The binder covered a stretch of strands and neighboring loops on a HutD-family protein from Alphaproteobacteria, a surface that mixes nonpolar patches, acidic side chains and exposed backbone. The starting design, a 68-residue minibinder, met it with helix 1, helix 3 and a C-terminal loop.

Target sequence: MGHIEVLRAADRVAMPWKNGGGITHEIAIFPADAGMDDFLWRLSMAEVAAPGPFSAFSGIDRILAVLDGTLHLSGDTIGDIFITPQSTPCAFPGDAAVIGQPIGGPVLDLNAMVRTGAYRAEMRHLAPSDHRVGAPSAAFVALGPVRCEADGIVETLDRLDCLLLEDVMTISFTGTANALLVRFLPA

Starting binder: MPTPEELLAFRIEALEEIVAQYDDPKAKEILEKLKAASLEDGFEISRELLRYIQEDLYNKDNDKNNYQ

Structure prediction before any mutation:
């Protein structure tokens, strides 16, 4: 039996960075009572207004998509990559030394983090259609207004609203916007 | 597609803004070395500065929850 939780963008708690260069909004964390040292996976959005280093997280793998703007990622492992909303999401080790720099204006990004060896994360762009969820835990991230259906439940989402999907096999959506599907796969 | 010169310029721009957040003489010294470097040396010096910032300045703030 599947479970669906609606996670509205307006309900998130903003977590401004100490250096004033951005804001993080946590979307979901697993287990739900986990903190930064013991989560198995975590999904967040960040508003990036200034260049800064990424936090280093030992034993974590990251995958990042840009939802708004252009983000320049630079570092030893990653080289130099420019990520836009049209780019393939970028995977990199959580302990890599990486600088993120917004180019030509602020950036909104989507970050998935997973405990290495416990989970693997994937991000995939979806056009309106019927799709397999393909993972026991997943998040559907609306990139604009959409009408979704999963397990006989219908939800209307605005841009940046999410559905958290647990043991859901398929998701269908209609509307004028695409979505991102984030999969959390047991390793 | 950015040229190598443009890529290095983007790195220098980012590092300059980050270094300005800290009152750290060594970070400023490495930044000035980077800004004076040839293209050939510049990418390695940029990585040296990034490692220094990450390991010696960012970790000293001692609050990973305040950054992405």
């Amino acid at each position: 039996m599947g479970h669906i939780e609606v996670l509205r963008a307006a309900d998130r708690v903003a977590m401004p960075w100490k250096n004033g260069g951005g804001i993080t909004h946590e979307i979901a964390i697993f287990p739900a009572d986990a903190g930064m040292d013991d989560f198995l996976w975590r999904l967040s959005m960040a508003e990036v207004a200034a260049p800064g280093p990424f936090s280093a997280f030992s034993g974590i793998d990251r995958i990042l998509a840009v939802l708004d703007g252009t983000l320049h990622l630079s570092g030893d492992t990653i080289g130099d990559i420019f990520i836009t909303p049209q780019s393939t999401p970028c995977a990199f080790p959580g302990d890599a030394a990486v600088i993120g720099q917004p180019i030509g204006g602020p950036v909104l990004d989507l970050n998935a983090m997973v405990r290495t060896g416990a989970y693997r994360a994937e991000m995939r762009h979806l056009a309106p259609s019927d799709h397999r969820v393909g993972a026991p835990s997943a998040a559907f991230v609306a990139l604009g207004p959409v009408r979704c259906e999963a397990d006989g439940i219908v939800e209307t989402l605005d841009r940046l609203d999410c559905l958290l999907l647990e043991d859901v096999m398929t998701i269908s959506f209609t509307g004028t916007a695409n979505a991102l599907l984030v999969r959390f796969l047991p390793a | 597609m950015p040229t190598p010169e443009e890529l290095l310029a983007f790195r220098i721009e980012a590092l300059e803004e980050i270094v300005a957040q800290y009152d750290d003489p060594k970070a400023k010294e490495i930044l000035e070395k980077l800004k004076a470097a040839s293209l050939e040396d510049g990418f390695e010096i940029s990585r040296e500065l990034l490692r220094y910032i990450q390991e010696d300045l960012y970790n000293k703030d001692n609050d990973k929850n305040n950054y992405q």

All structures here, and all gains, losses and ties in binding, were computed rather than measured. Each variant was built on the best design so far and compared with it.

## Variant 1: Q68N

The call for Q68N was that predicted binding stayed flat. Shortened by one carbon, the binder's last residue lost contact with target A46 and one hydrogen bond to S55. It still lay against target W17 and F54 and hydrogen-bonded to D109 and N111, so either amide seemed to suit this site. The starting design was retained.

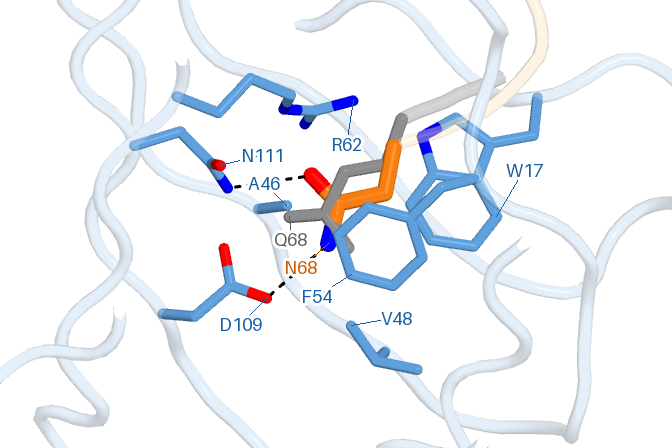
Q68N near target W17, F54, D109 and N111, with the old side chain gray, the new one orange and target residues blue. These views use one predicted model apiece and draw its polar contacts as dashes; some don't hold up in repeat predictions, and the text doesn't count them.

## Variant 2: F10P/F43Y/K64H

F10P/F43Y/K64H was strongly unfavorable for predicted binding. Binder F10 had rested on target H72, F82 and I103, whereas proline only grazed the surface, and binder P2 and L7 also lost contact with F82. Binder position 43 stayed peripheral, and H64 traded a hydrogen bond to the target A56 backbone for contact with M36 and F57. Proline, which removes the aromatic ring and tends to break helices, was the likeliest cause, though it was not tested alone.

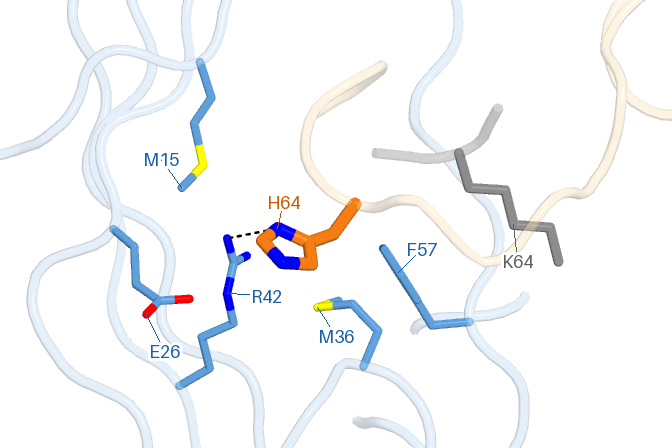
K64H near target M36 and F57, with the old binder laid onto the new pose.

## Variant 3: I18F

The short version for I18F was worse predicted binding. In helix 1, isoleucine had bridged target P51, G52, P53 and I99. Phenylalanine kept only G52 and P53, suggesting that a flat ring fitted between loop and strand less well than a compact, branched chain.

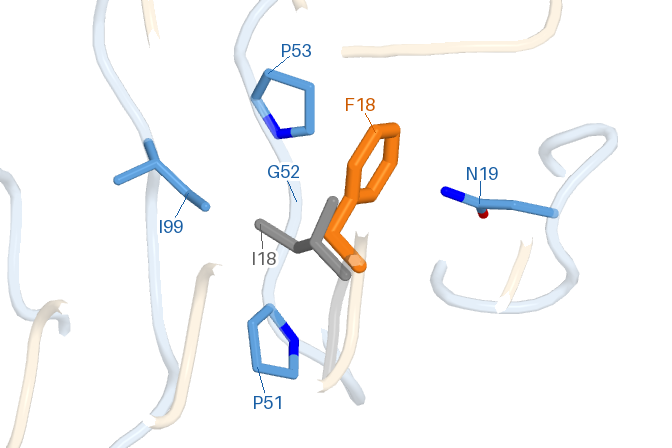
I18F beside target P51, G52, P53 and I99.

## Variant 4: A14V/E17D

A14V/E17D, on the binding face of helix 1, strongly disfavored modelled binding. Both original residues had touched target P51, and A14 also met target Q101. The variant could not be placed reliably, so it offered no contacts to interpret. Crowding by valine, the shorter reach of aspartate or a less stable helix could each have contributed.

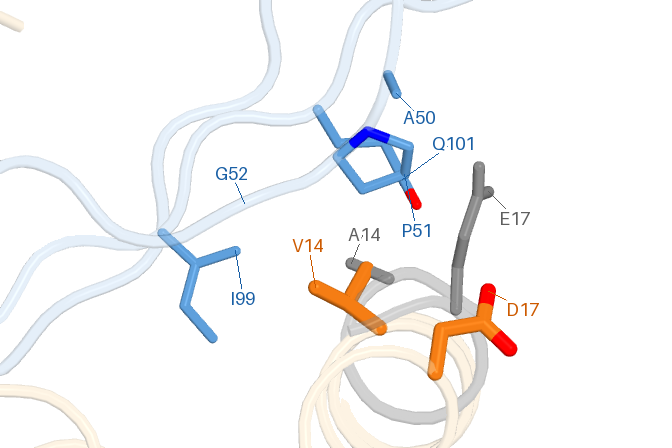
A14V/E17D near target P51 and Q101.

## Variant 5: L50R

Given L50R, the variant was expected to surpass the best design so far in binding. Leucine in helix 3 had lain against target A97, V98 and I99. Arginine kept A97 and I99, reached G75, and added a salt bridge to target D76 and a hydrogen bond to the A97 backbone. Its long stem and charged tip apparently served both the nonpolar and acidic parts of this patch, outweighing losses that included binder R47's bridge to D76. L50R was carried forward.

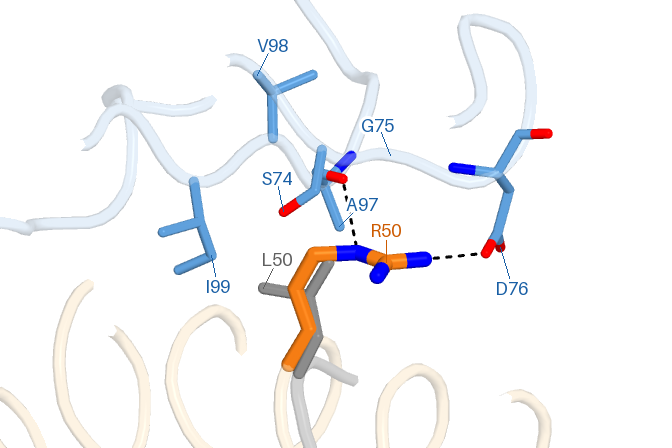
L50R among target G75, D76, A97 and I99.

## Variant 6: K64I

For K64I, the computed call on binding was flat. In the binder's loop, isoleucine lost the hydrogen bond to the target A56 backbone, kept contact with F57 and added M36. The exchange of polar for nonpolar contact seemed roughly even, and K64 stayed.

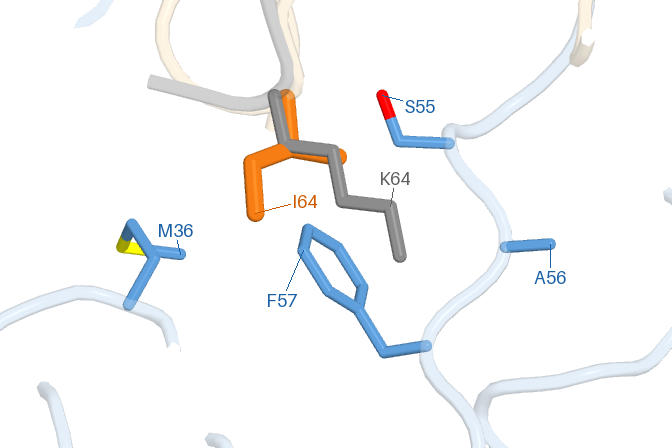
K64I near target M36, A56 and F57.

## Variant 7: I18K/K64T

I18K/K64T was predicted to be highly unfavorable for binding. No dependable pose emerged to compare with the old contacts. Binder I18 had sat against target P51, G52 and I99, where burying a charge would probably be costly. Position 64 had already tolerated isoleucine, which cast more suspicion on I18K without clearing threonine.

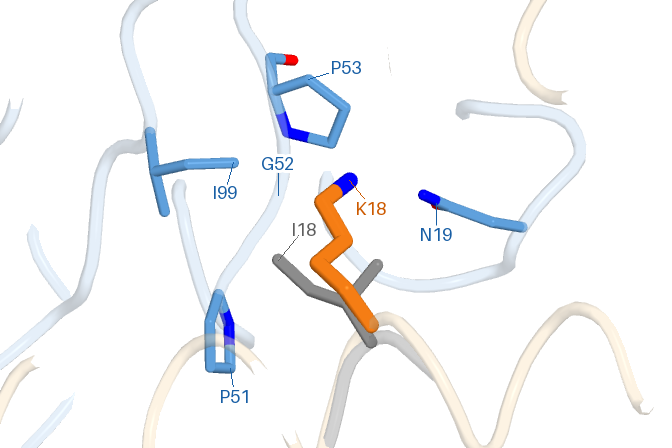
I18K near target P51, G52 and I99, with the variant laid onto the earlier design's pose.

## Variant 8: Q54V/Y58Q/Q68N

In short, Q54V/Y58Q/Q68N gave better predicted binding. Binder V54 stayed against target A97 but gave up a hydrogen bond to the F54 backbone. Binder Q58 took over that bond, losing tyrosine's contacts with target S55, while binder I18 and I53 gained contact with target P53. Binder N68 added a hydrogen bond to target N111. Smaller side chains may have let the helices settle more snugly, but no single replacement could be credited. All three were carried forward.

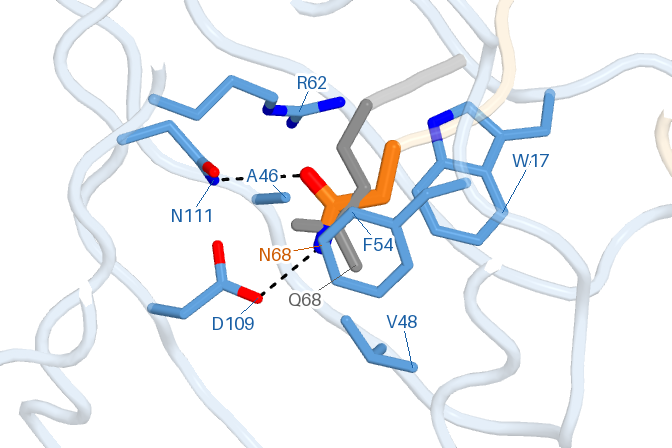
Q68N among target W17, F54, D109 and N111.

## Variant 9: F10W/E13Q/N65G

Within the binding region, F10W/E13Q/N65G had a neutral influence on modelled binding. Tryptophan covered target F82 and I103 as phenylalanine had, suggesting that either ring sufficed. The hydrogen bond to target Q101 passed from binder E13 to the backbone of W10, and binder position 65 remained marginal. None was kept.

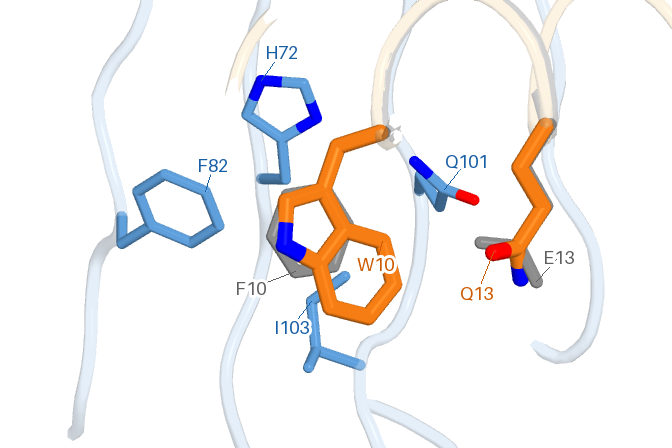
F10W/E13Q near target F82, Q101 and I103.

## Variant 10: Q21F/E55Y

With Q21F/E55Y, the variant was expected to outdo the best design so far in binding. Binder F21 exchanged a hydrogen bond to target N19 for packing against K18 and N19. Binder E55 had made no lasting contact, whereas tyrosine lay on target A97 and hydrogen-bonded to the backbones of D95 and A97. Longer reach and removal of a negative charge near an acidic loop may both have helped. The replacements were carried forward together, their shares unresolved.

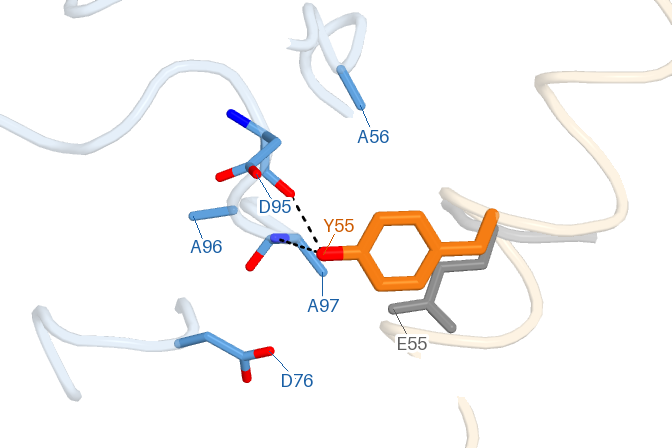
E55Y beside target D95, A96 and A97.

## Variant 11: E13H/F21N/N66Y

The call for E13H/F21N/N66Y was level predicted binding. Binder N21 lost the ring's contacts with target K18 and N19, while binder H13 and Y66 only brushed the surface. A new salt bridge from binder D61 to target K18 may have compensated, or F21 may have contributed little. The variant was set aside.

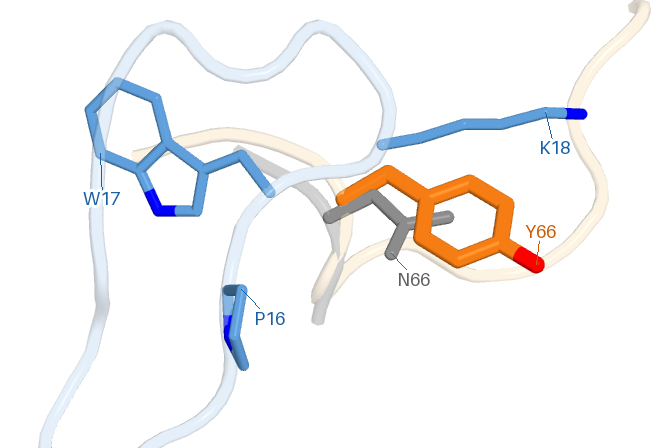
N66Y near target P16, W17 and K18.

## Variant 12: Q58L

Q58L was neutral for computed binding. Leucine stayed on target P53 but could not hydrogen-bond to the F54 backbone, while binder D61 and N66 gained polar contacts with target K18. The lost bond appeared dispensable or replaceable. Q58 was retained.

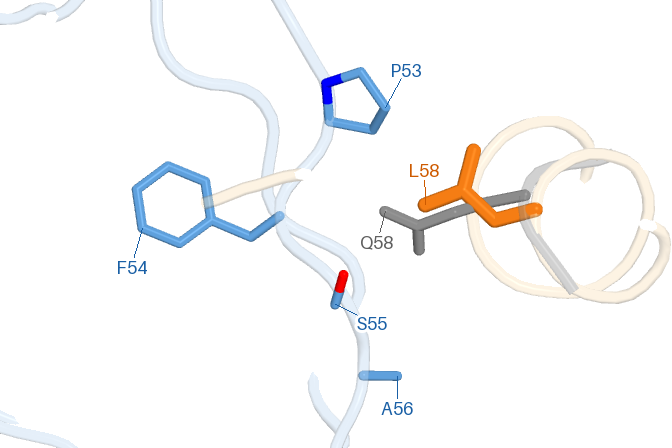
Q58L beside target P53 and F54.

## Variant 13: R11H/Y67W

The short version for R11H/Y67W was no expected change in binding. Histidine replaced the salt bridge to target D80 with a hydrogen bond and lost S74. Tryptophan extended the binder loop's contact from target P53 to N19 and G52. These effects may have been small or offsetting, and neither replacement was kept.

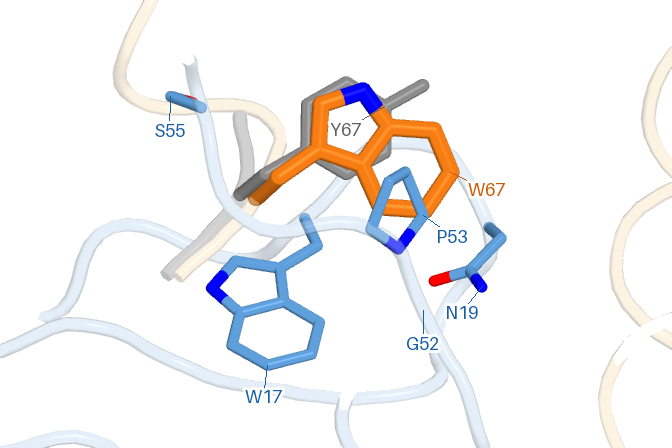
Y67W near target N19, G52 and P53.

## Variant 14: L7G/V54A/Q58R

At the interface, L7G/V54A/Q58R disfavored predicted binding. Glycine removed binder L7's packing against target D80 and F82, and helix 1 also lost contacts with target S74 and I99. Binder A54 still touched target A97, and R58 reached further, to target S55, A56 and A96. A loosened helix 1 plausibly outweighed those gains, though L7G was not isolated.

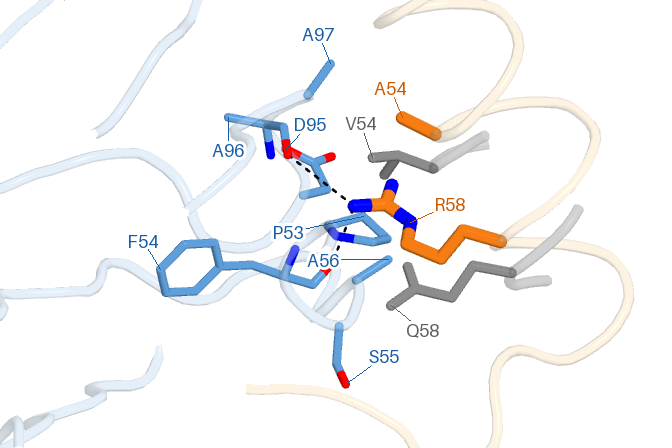
V54A/Q58R near target P53, F54, A96 and A97.

## Variant 15: R47K

Given R47K, the variant was expected to roughly equal the best design so far in binding. Lysine lost the salt bridge to target D76. Binder R50 and R51 already paired with that aspartate, which probably made another partner redundant. R47 stayed.

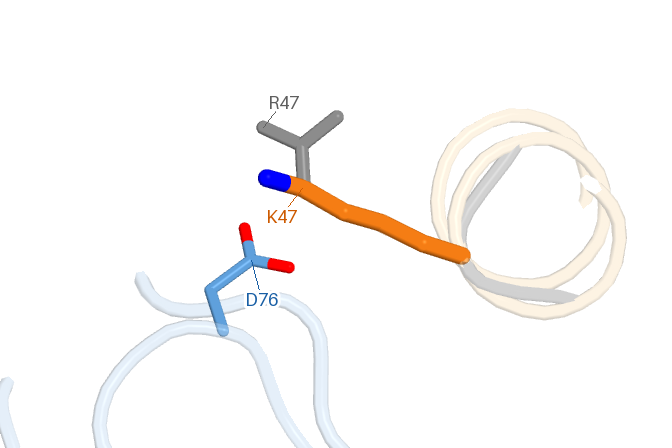
R47K beside target D76.

## The resulting design

The overall best was variant 10, carrying Q21F/L50R/Q54V/E55Y/Y58Q/Q68N. Its predicted binding was far better than that of the start, with a confidently modelled interface.

Final binder: MPTPEELLAFRIEALEEIVAFYDDPKAKEILEKLKAASLEDGFEISRELRRYIVYDLQNKDNDKNNYN

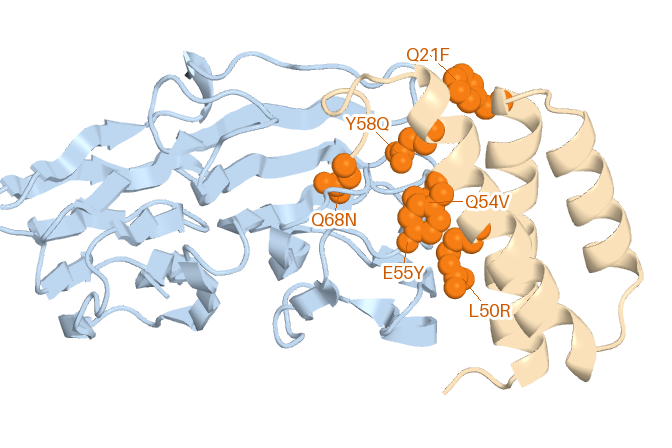
The final complex, with the target pale blue, the binder pale orange and side chains that differ from the start as orange spheres.

On helix 1, the predictions favored a closely fitted nonpolar face: leucine at 7 and an aromatic ring at 10 against target F82, alanine at 14 against target P51, and isoleucine at 18 between target P51 and I99. On helix 3, the clearest preference was arginine at 50, spanning target I99 and D76. Binder V54 and Y55 at target A97, and Q58 at target P53 and F54, were favored as parts of combinations. Either amide served at binder position 68, and positions 11, 13, 21, 47 and 64 to 67 each tolerated a replacement.

The predictions argued against phenylalanine at binder position 18. Less directly, because the replacements came in groups, they also argued against lysine there, A14V/E17D, and proline or glycine at the contact positions of helix 1.